Side-chain swaps in a minibinder against a KTSC domain-containing protein

The binder covers a largely helical surface of its target, a KTSC domain-containing protein. Alanines, leucines and tyrosines provide nonpolar patches, with charged side chains among them and a loop near the end of the chain alongside.

Target sequence: MPLASTPASLSAAQARAESIGYLALAYTGKRLLLQIRHSATGHYIGTADDDGPVSRESVEYFRSHQAANHALTTGRWQQRLEP

Starting binder, 83 residues in three helices: RRHRRLGPPTAEDEARIDRAVRIAFDKASDFTRRKRAEGDEAAIRRAVQLLVRADREFEEVIATDADEAVDIWEDFGEEVEAL

Structure prediction before any mutation:
């Protein structure tokens, strides 16, 4: 069980650079959390804001949400360097 | 590895890392905001490359050496300022 009295998950997210999109940071200035997004090509690791998708961070497209989430949580995905 | 102790970071270590990461991201965001205004895409790509390198180095040490993890992000911040 997570520690309810301590925001350990918040601290871990703040300490870990992989929790935000580097292309979103570099090209929009926004610190947006990585999430699984879906396009016609497939699932990918990316970011979004209130106006919709902002960045595609992974080189890979994945065949399912579960595959993308596995890649995200294990770190087994490749960061794109350009929009 | 010679470092002080083996093991995951303490809560105090995580706070130090959180601060270093936030400062590093502030510096990166300020730099890329200026370079976007100038239309200097090569500088922005270089900043993303530095972020990726810092992230990879960070992943190698975060589980065992919090002091090095902080140093990685502080060094990144100096490198971005020197671009």

All structures and binding effects described here come from computation, not from laboratory measurement. Each round alters the reference, the best design so far, and its swaps are carried forward only if predicted binding improves. Swapped residues always belong to the binder.

1. The first round puts tyrosine in place of Asp18, a helix 1 residue with no lasting target contact. The swap yields a binder predicted to grip the target far less firmly than the reference. No reliable bound pose emerges, and the starting contacts do not explain the loss.

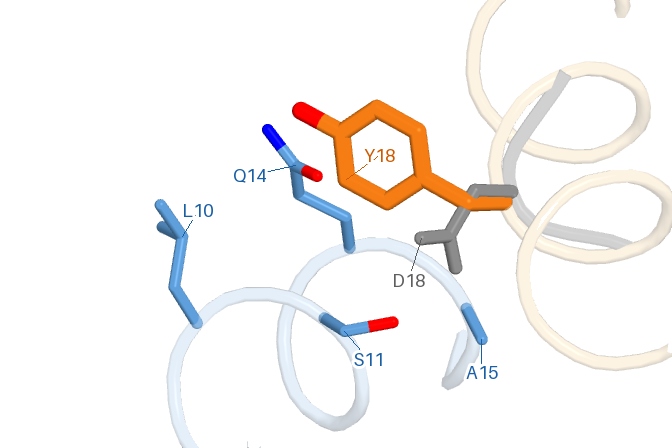
Tyrosine (orange) in place of Asp18 (gray), overlaid on the reference pose, with target Leu10, Ser11, Gln14 and Ala15 in blue. In every panel, a dashed line is a polar contact in that particular model; the text goes by what most predictions agree on, which may be fewer bonds.

2. Methionine goes in place of Ser29, which grazes target Leu25 and Gly29 from helix 1. Following this swap, the binder is expected to bind much less tightly. It has no dependable pose, perhaps because a long side chain cannot fit where the two chains pass so closely.

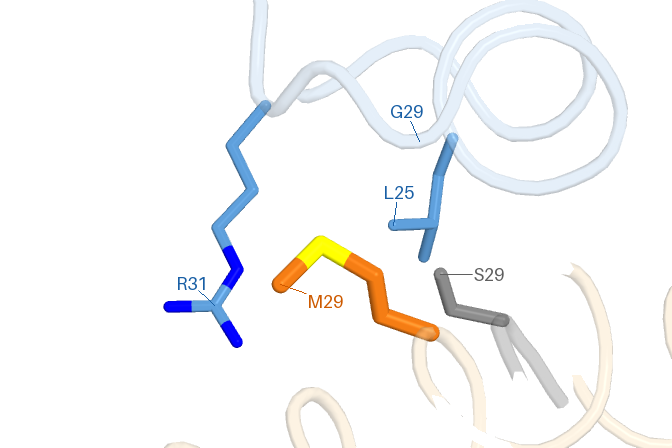
Methionine in place of Ser29, with target Leu25, Gly29 and Arg31.

3. Next comes glutamate in place of Val21, which lies in helix 1 and makes no consistent contact with the target. Predicted binding trails that of the reference by a wide margin. The complex cannot be modelled with confidence; one possibility is that a charge is costly so near the target's alanine-rich stretch.

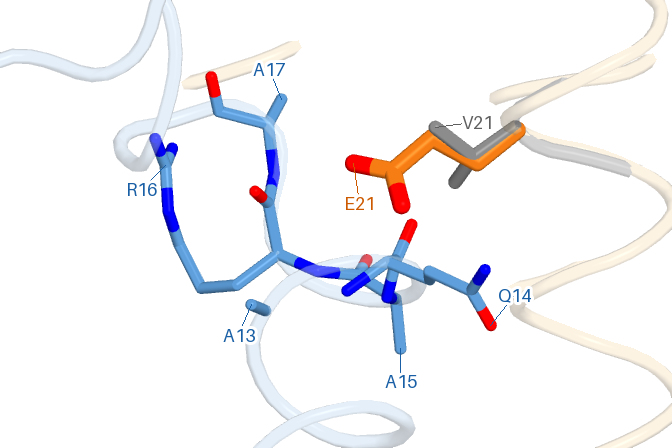
Glutamate in place of Val21, overlaid on the reference pose, with target Ala13 through Ala17.

4. Phenylalanine in place of Ile17, another helix 1 residue without a steady target partner, yields a binder predicted to grip more firmly, and this becomes the reference. Phe17 has no steady partner either, but the pose shifts: binder Asp18 gains a salt bridge to target Arg16, while binder Arg45 stops packing against target Glu82. The benefit is probably indirect, arising from how the binder sits.

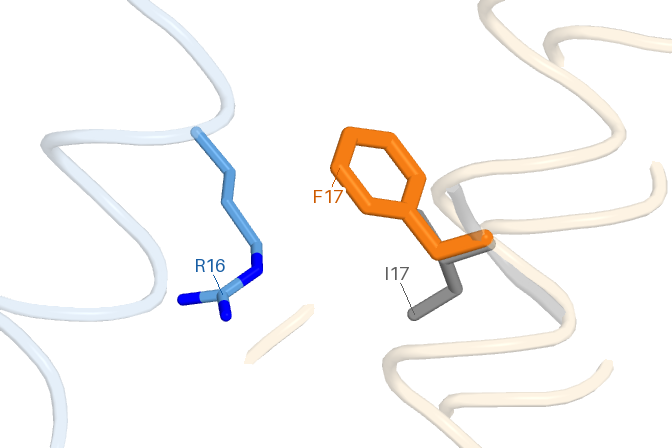
Phenylalanine in place of Ile17, with target Arg16 and the earlier binder overlaid on the new pose.

5. Leucine goes in place of Arg36, which reaches from helix 1 to hydrogen-bond with the backbone of target Ala26 and Tyr27 and lies against that tyrosine. After the swap, the binder is expected to bind far less tightly. No credible pose remains, plausibly because leucine's side chain cannot donate hydrogen bonds to backbone carbonyls.

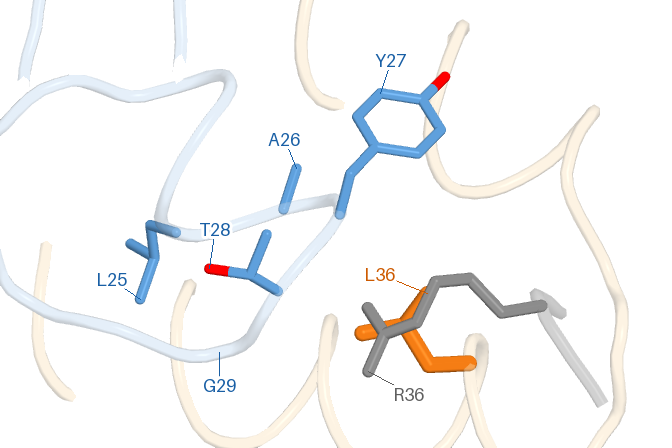
Leucine in place of Arg36, with target Leu25 through Gly29.

6. This round puts proline in place of Asp55, a helix 2 residue resting against target Tyr22. Computed binding falls behind that of the reference. Pro55 meets target Glu18 and makes a backbone hydrogen bond to target Gln14. Binder Val52 picks up target Tyr22, and binder Phe58 trades target Ala17 for Leu10. Proline lacks the amide hydrogen that a helix relies on, so distortion may outweigh these new contacts.

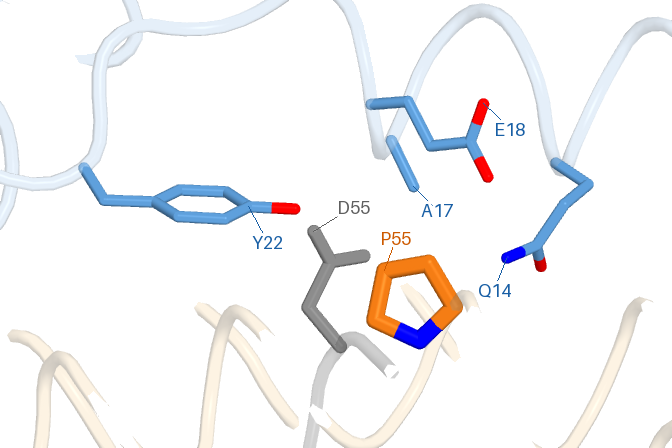
Proline in place of Asp55, with target Gln14, Ala17, Glu18 and Tyr22.

7. Proline in place of Glu41, which hydrogen-bonds to target Tyr27, yields a binder predicted to grip about as firmly as the reference, so the swap is not kept. Pro41 only brushes that tyrosine, and binder Arg36 loses its bond to the tyrosine's backbone. Position 41 lies early in helix 2, where proline is probably easier to accommodate.

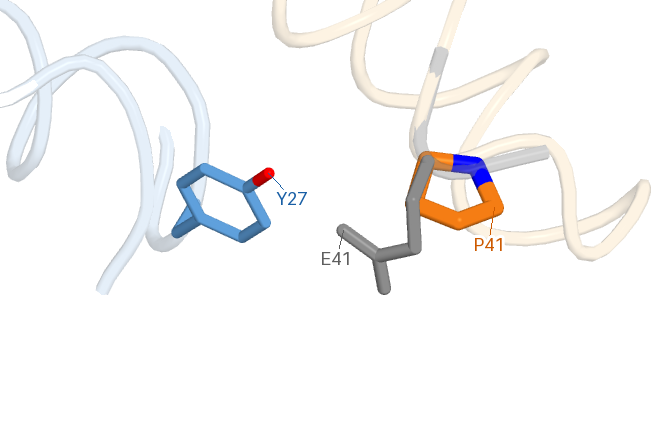
Proline in place of Glu41, with target Tyr27.

8. Helix 2 receives phenylalanine in place of Val48, which contacts target Leu23 and Leu81, and isoleucine in place of Val52, which contacts target Gln79. Following these swaps, the binder is expected to bind much less tightly. No convincing pose is found. Both side chains grow, so crowding is plausible, but neither swap can be blamed alone.

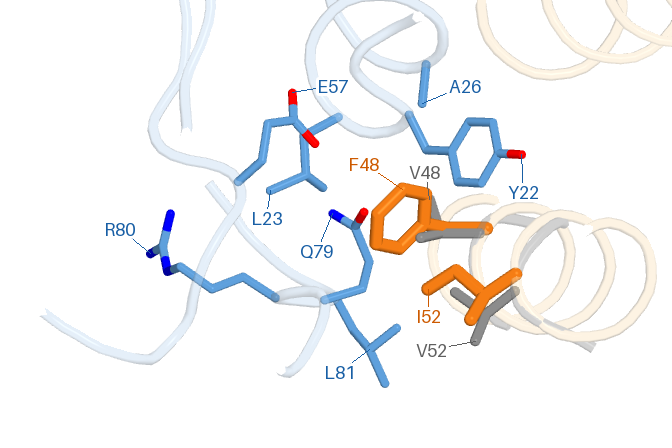
Phenylalanine and isoleucine in place of Val48 and Val52, overlaid on the reference pose, with target residues including Leu23, Gln79 and Leu81.

9. Lysine goes in place of Val52, the helix 2 neighbor of target Gln79. Predicted binding falls far short of the reference's. The binder adopts a different pose, in which Lys52 just grazes target Ser19. A long, charged side chain seems ill suited to a site that holds a compact, nonpolar one.

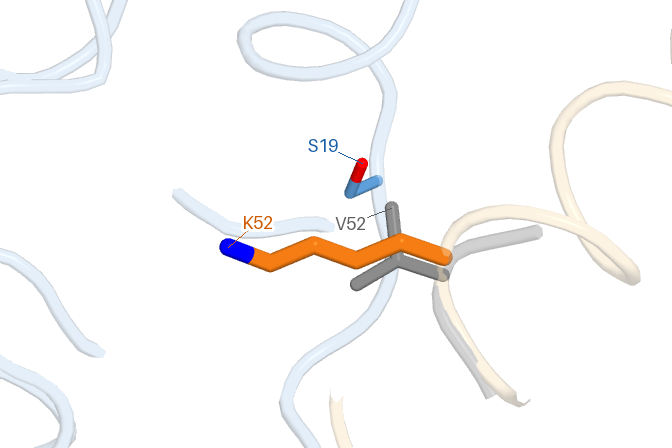
Lysine in place of Val52, with target Ser19 and the earlier binder overlaid on the new pose.

10. Lysine in place of Leu6 accompanies glutamate in place of Arg45. Leu6, in a loop, has no regular target contact; Arg45, in helix 2, leans on target Leu81 and forms a salt bridge with target Glu82. The pair yields a binder predicted to grip far less firmly. Its pose is uncertain. Repulsion between the new glutamate and target Glu82 is a reasonable explanation, although the swaps are not separated.

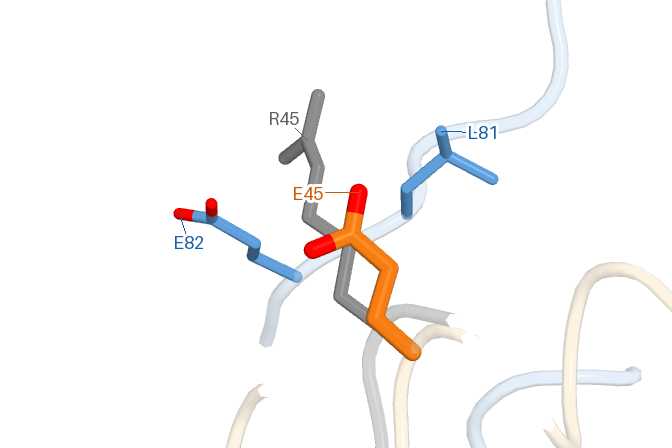
Glutamate in place of Arg45, with target Leu81 and Glu82.

11. Aspartate goes in place of Pro8 and leucine in place of Ile62, both at loop positions without lasting target contacts. Following these swaps, the binder is expected to bind about as tightly as the reference, which stays unchanged. Neither new residue engages the target, though the pose shifts and binder Phe58 leaves target Ala17. These loop positions appear fairly tolerant.

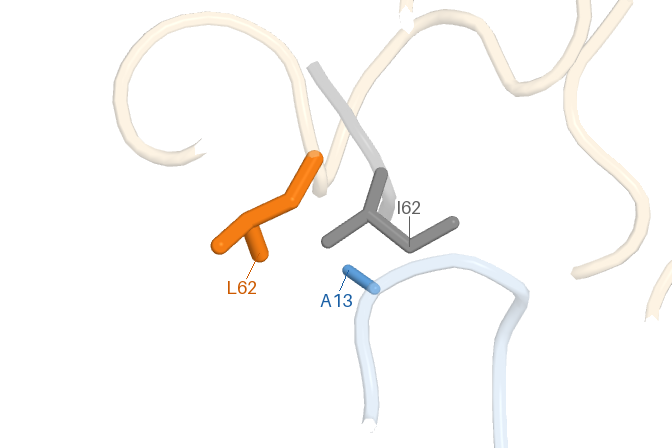
Leucine in place of Ile62, with target Ala13.

12. Tyrosine in place of Phe25 is paired with glutamate in place of Arg45. From helix 1, Phe25 nestles among target Ile20, Tyr22, Leu25 and Arg31, while Arg45 meets target Leu81 and Glu82. Computed binding lags far behind that of the reference, and no trustworthy pose results. Burying a hydroxyl may be costly, but the charge reversal also occurs in round 10 and could account for the loss.

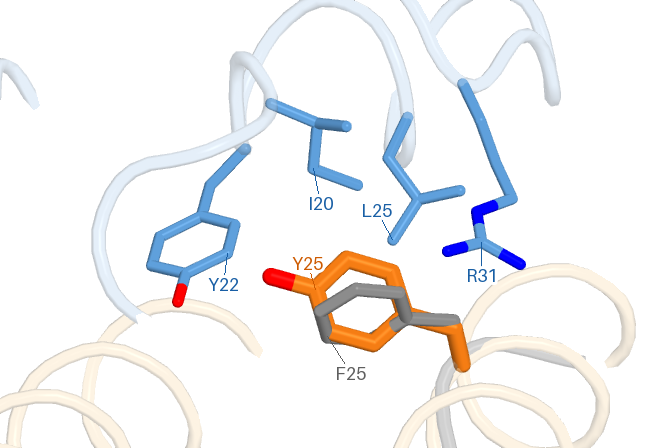
Tyrosine in place of Phe25, overlaid on the reference pose, with target Ile20, Tyr22, Leu25 and Arg31.

13. Leucine in place of Arg45, the partner of target Leu81 and Glu82, yields a binder predicted to grip much less firmly. It cannot be placed reliably on the target. Removing the arginine is thus damaging even without adding a negative charge. Since leucine could still offer nonpolar contact, the missing salt bridge is the likely cause.

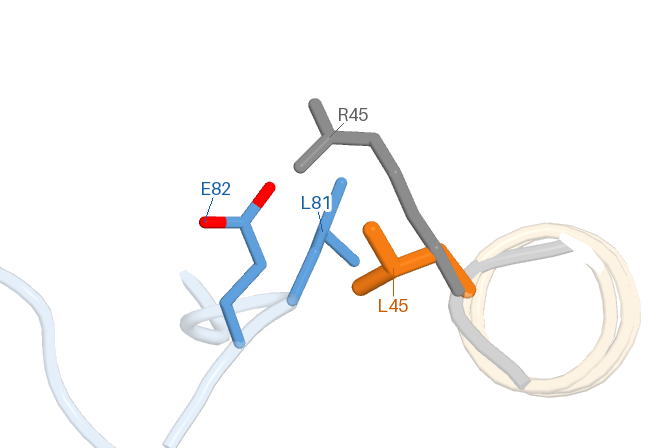
Leucine in place of Arg45, overlaid on the reference pose, with target Leu81 and Glu82.

14. Asparagine goes in place of Asp18, which now forms a salt bridge with target Arg16. After this swap, the binder is expected to bind far less tightly. Asn18 finds no steady partner and the pose shifts. Binder Arg36 loses its hydrogen bond to target Ala26, binder Phe58 leaves target Ala17, and binder Glu59 moves away from the like charge of target Glu18. Asparagine preserves size but, like tyrosine in round 1, removes the charge, which may help orient the binder.

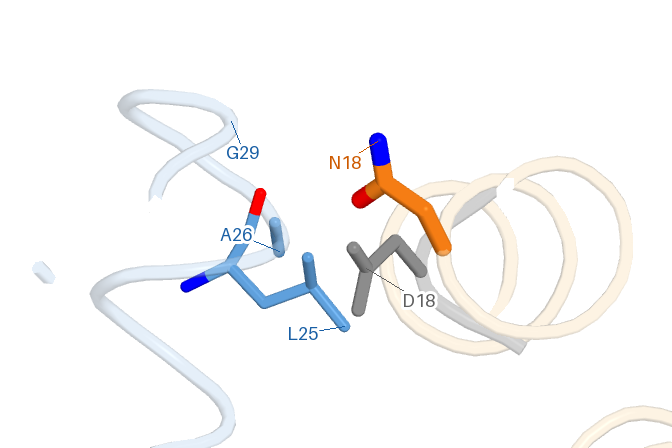
Asparagine in place of Asp18, with target Leu25, Ala26 and Gly29 and the earlier binder overlaid on the new pose.

15. Helix 3 takes arginine in place of Glu78, which has no persistent target contact. Predicted binding resembles that of the reference, and the swap is dropped. Binder Glu14 gains contact with target Ala12, and binder Arg22 a backbone hydrogen bond with target Arg31. Arg78 itself stays clear of the target, which probably explains why either charge serves.

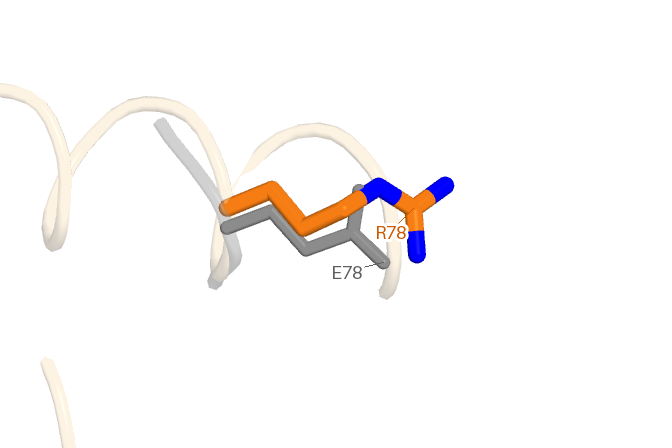
Arginine in place of Glu78, with no target residue near enough to show.

16. Phenylalanine goes in place of Thr32, a helix 1 residue that touches target Ala26 and hydrogen-bonds to its backbone. The swap yields a binder predicted to grip more firmly, making it the new reference. Phe32 covers target Leu25 and Ala26. As the pose shifts, binder Val21 gains target Ala17 and Glu18, binder Phe25 exchanges target Leu25 and Arg31 for Glu18, and binder Asp18 loses its salt bridge. Broader nonpolar packing apparently more than repays the lost polar bonds.

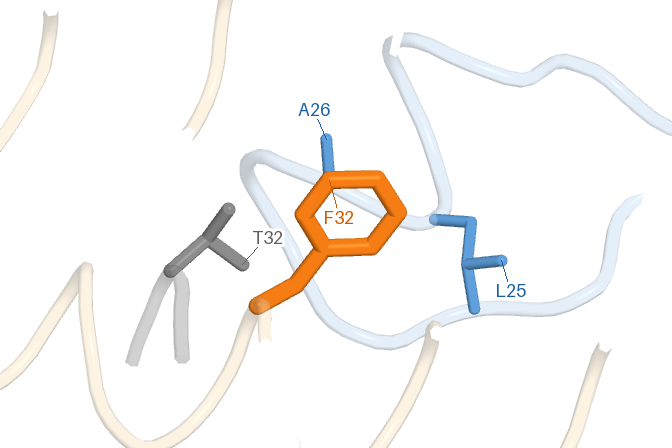
Phenylalanine in place of Thr32, with target Leu25 and Ala26.

17. Valine goes in place of Phe32, whose ring lies across target Leu25 and Ala26. Following this swap, the binder is expected to bind much less tightly. No well-defined pose survives. Valine offers neither threonine's hydroxyl nor phenylalanine's reach, suggesting that nonpolar character alone is insufficient here.

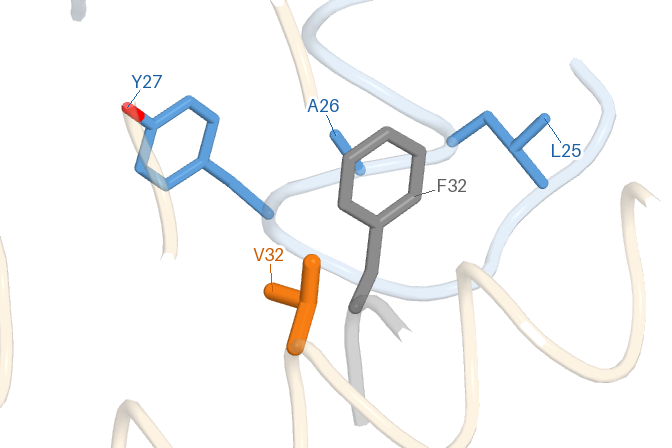
Valine in place of Phe32, with target Leu25, Ala26 and Tyr27.

18. Helix 2 receives proline in place of Glu41 and threonine in place of Asp55. Glu41 now only skims target Tyr27. Asp55 lies against target Arg16 and Tyr22, with a salt bridge to the first and hydrogen bonds to the second and to the backbone of target Ala17. Predicted binding surpasses that of the reference, and both swaps are kept. Pro41 still skims target Tyr27, while Thr55 retains the bond to target Tyr22 and packs against target Glu18. In the shifted pose, binder Phe25 gains target Ala17 and binder Phe58 gains target Ala13 and Gln14. Binder Val21 and Phe25 leave target Glu18, and binder Arg36 loses a bond to the backbone of target Leu25. A neutral hydroxyl may suit the nearby glutamate better than a carboxylate does. Proline alone changed little in round 7, but on a different reference, so the credit stays with the pair.

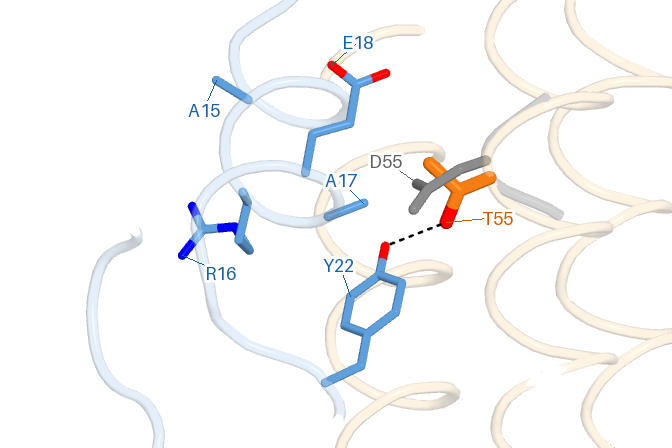
Threonine in place of Asp55, with target Arg16, Ala17, Glu18 and Tyr22.

The best design overall is that of round 18, which carries Phe17, Phe32, Pro41 and Thr55. Its complex is modelled with confidence, and it is predicted to bind far better than the starting binder.

Final binder: RRHRRLGPPTAEDEARFDRAVRIAFDKASDFFRRKRAEGDPAAIRRAVQLLVRATREFEEVIATDADEAVDIWEDFGEEVEAL

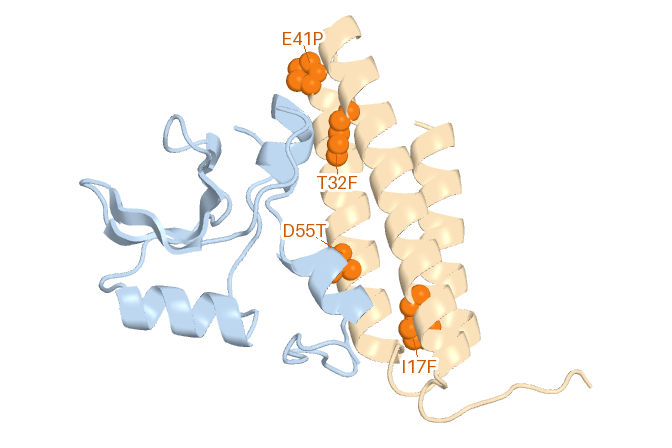
The whole final complex, with the target pale blue, the binder pale orange and side chains that differ from the start as orange spheres.

For this target, the predictions favor nonpolar packing flanked by two binder arginines: Arg36 bonding to the backbone of target Ala26, and Arg45 pairing with target Glu82. Binder Phe25 covers target Ala17, Ile20 and Tyr22, and a large ring at binder position 32 suits target Leu25 and Ala26. Compact valines at binder positions 48 and 52 meet target Leu81, Tyr22 and Gln79. Binder Thr55, favored together with Pro41, hydrogen-bonds to target Tyr22, while binder Phe17 seems to help indirectly.

Within the binder, the predictions argue against removing either arginine, putting glutamate at 21 or lysine at 52, enlarging 48 and 52 together, or using methionine at 29, valine at 32 or proline at 55. They also favor keeping Asp18, although its salt bridge appears in only some poses.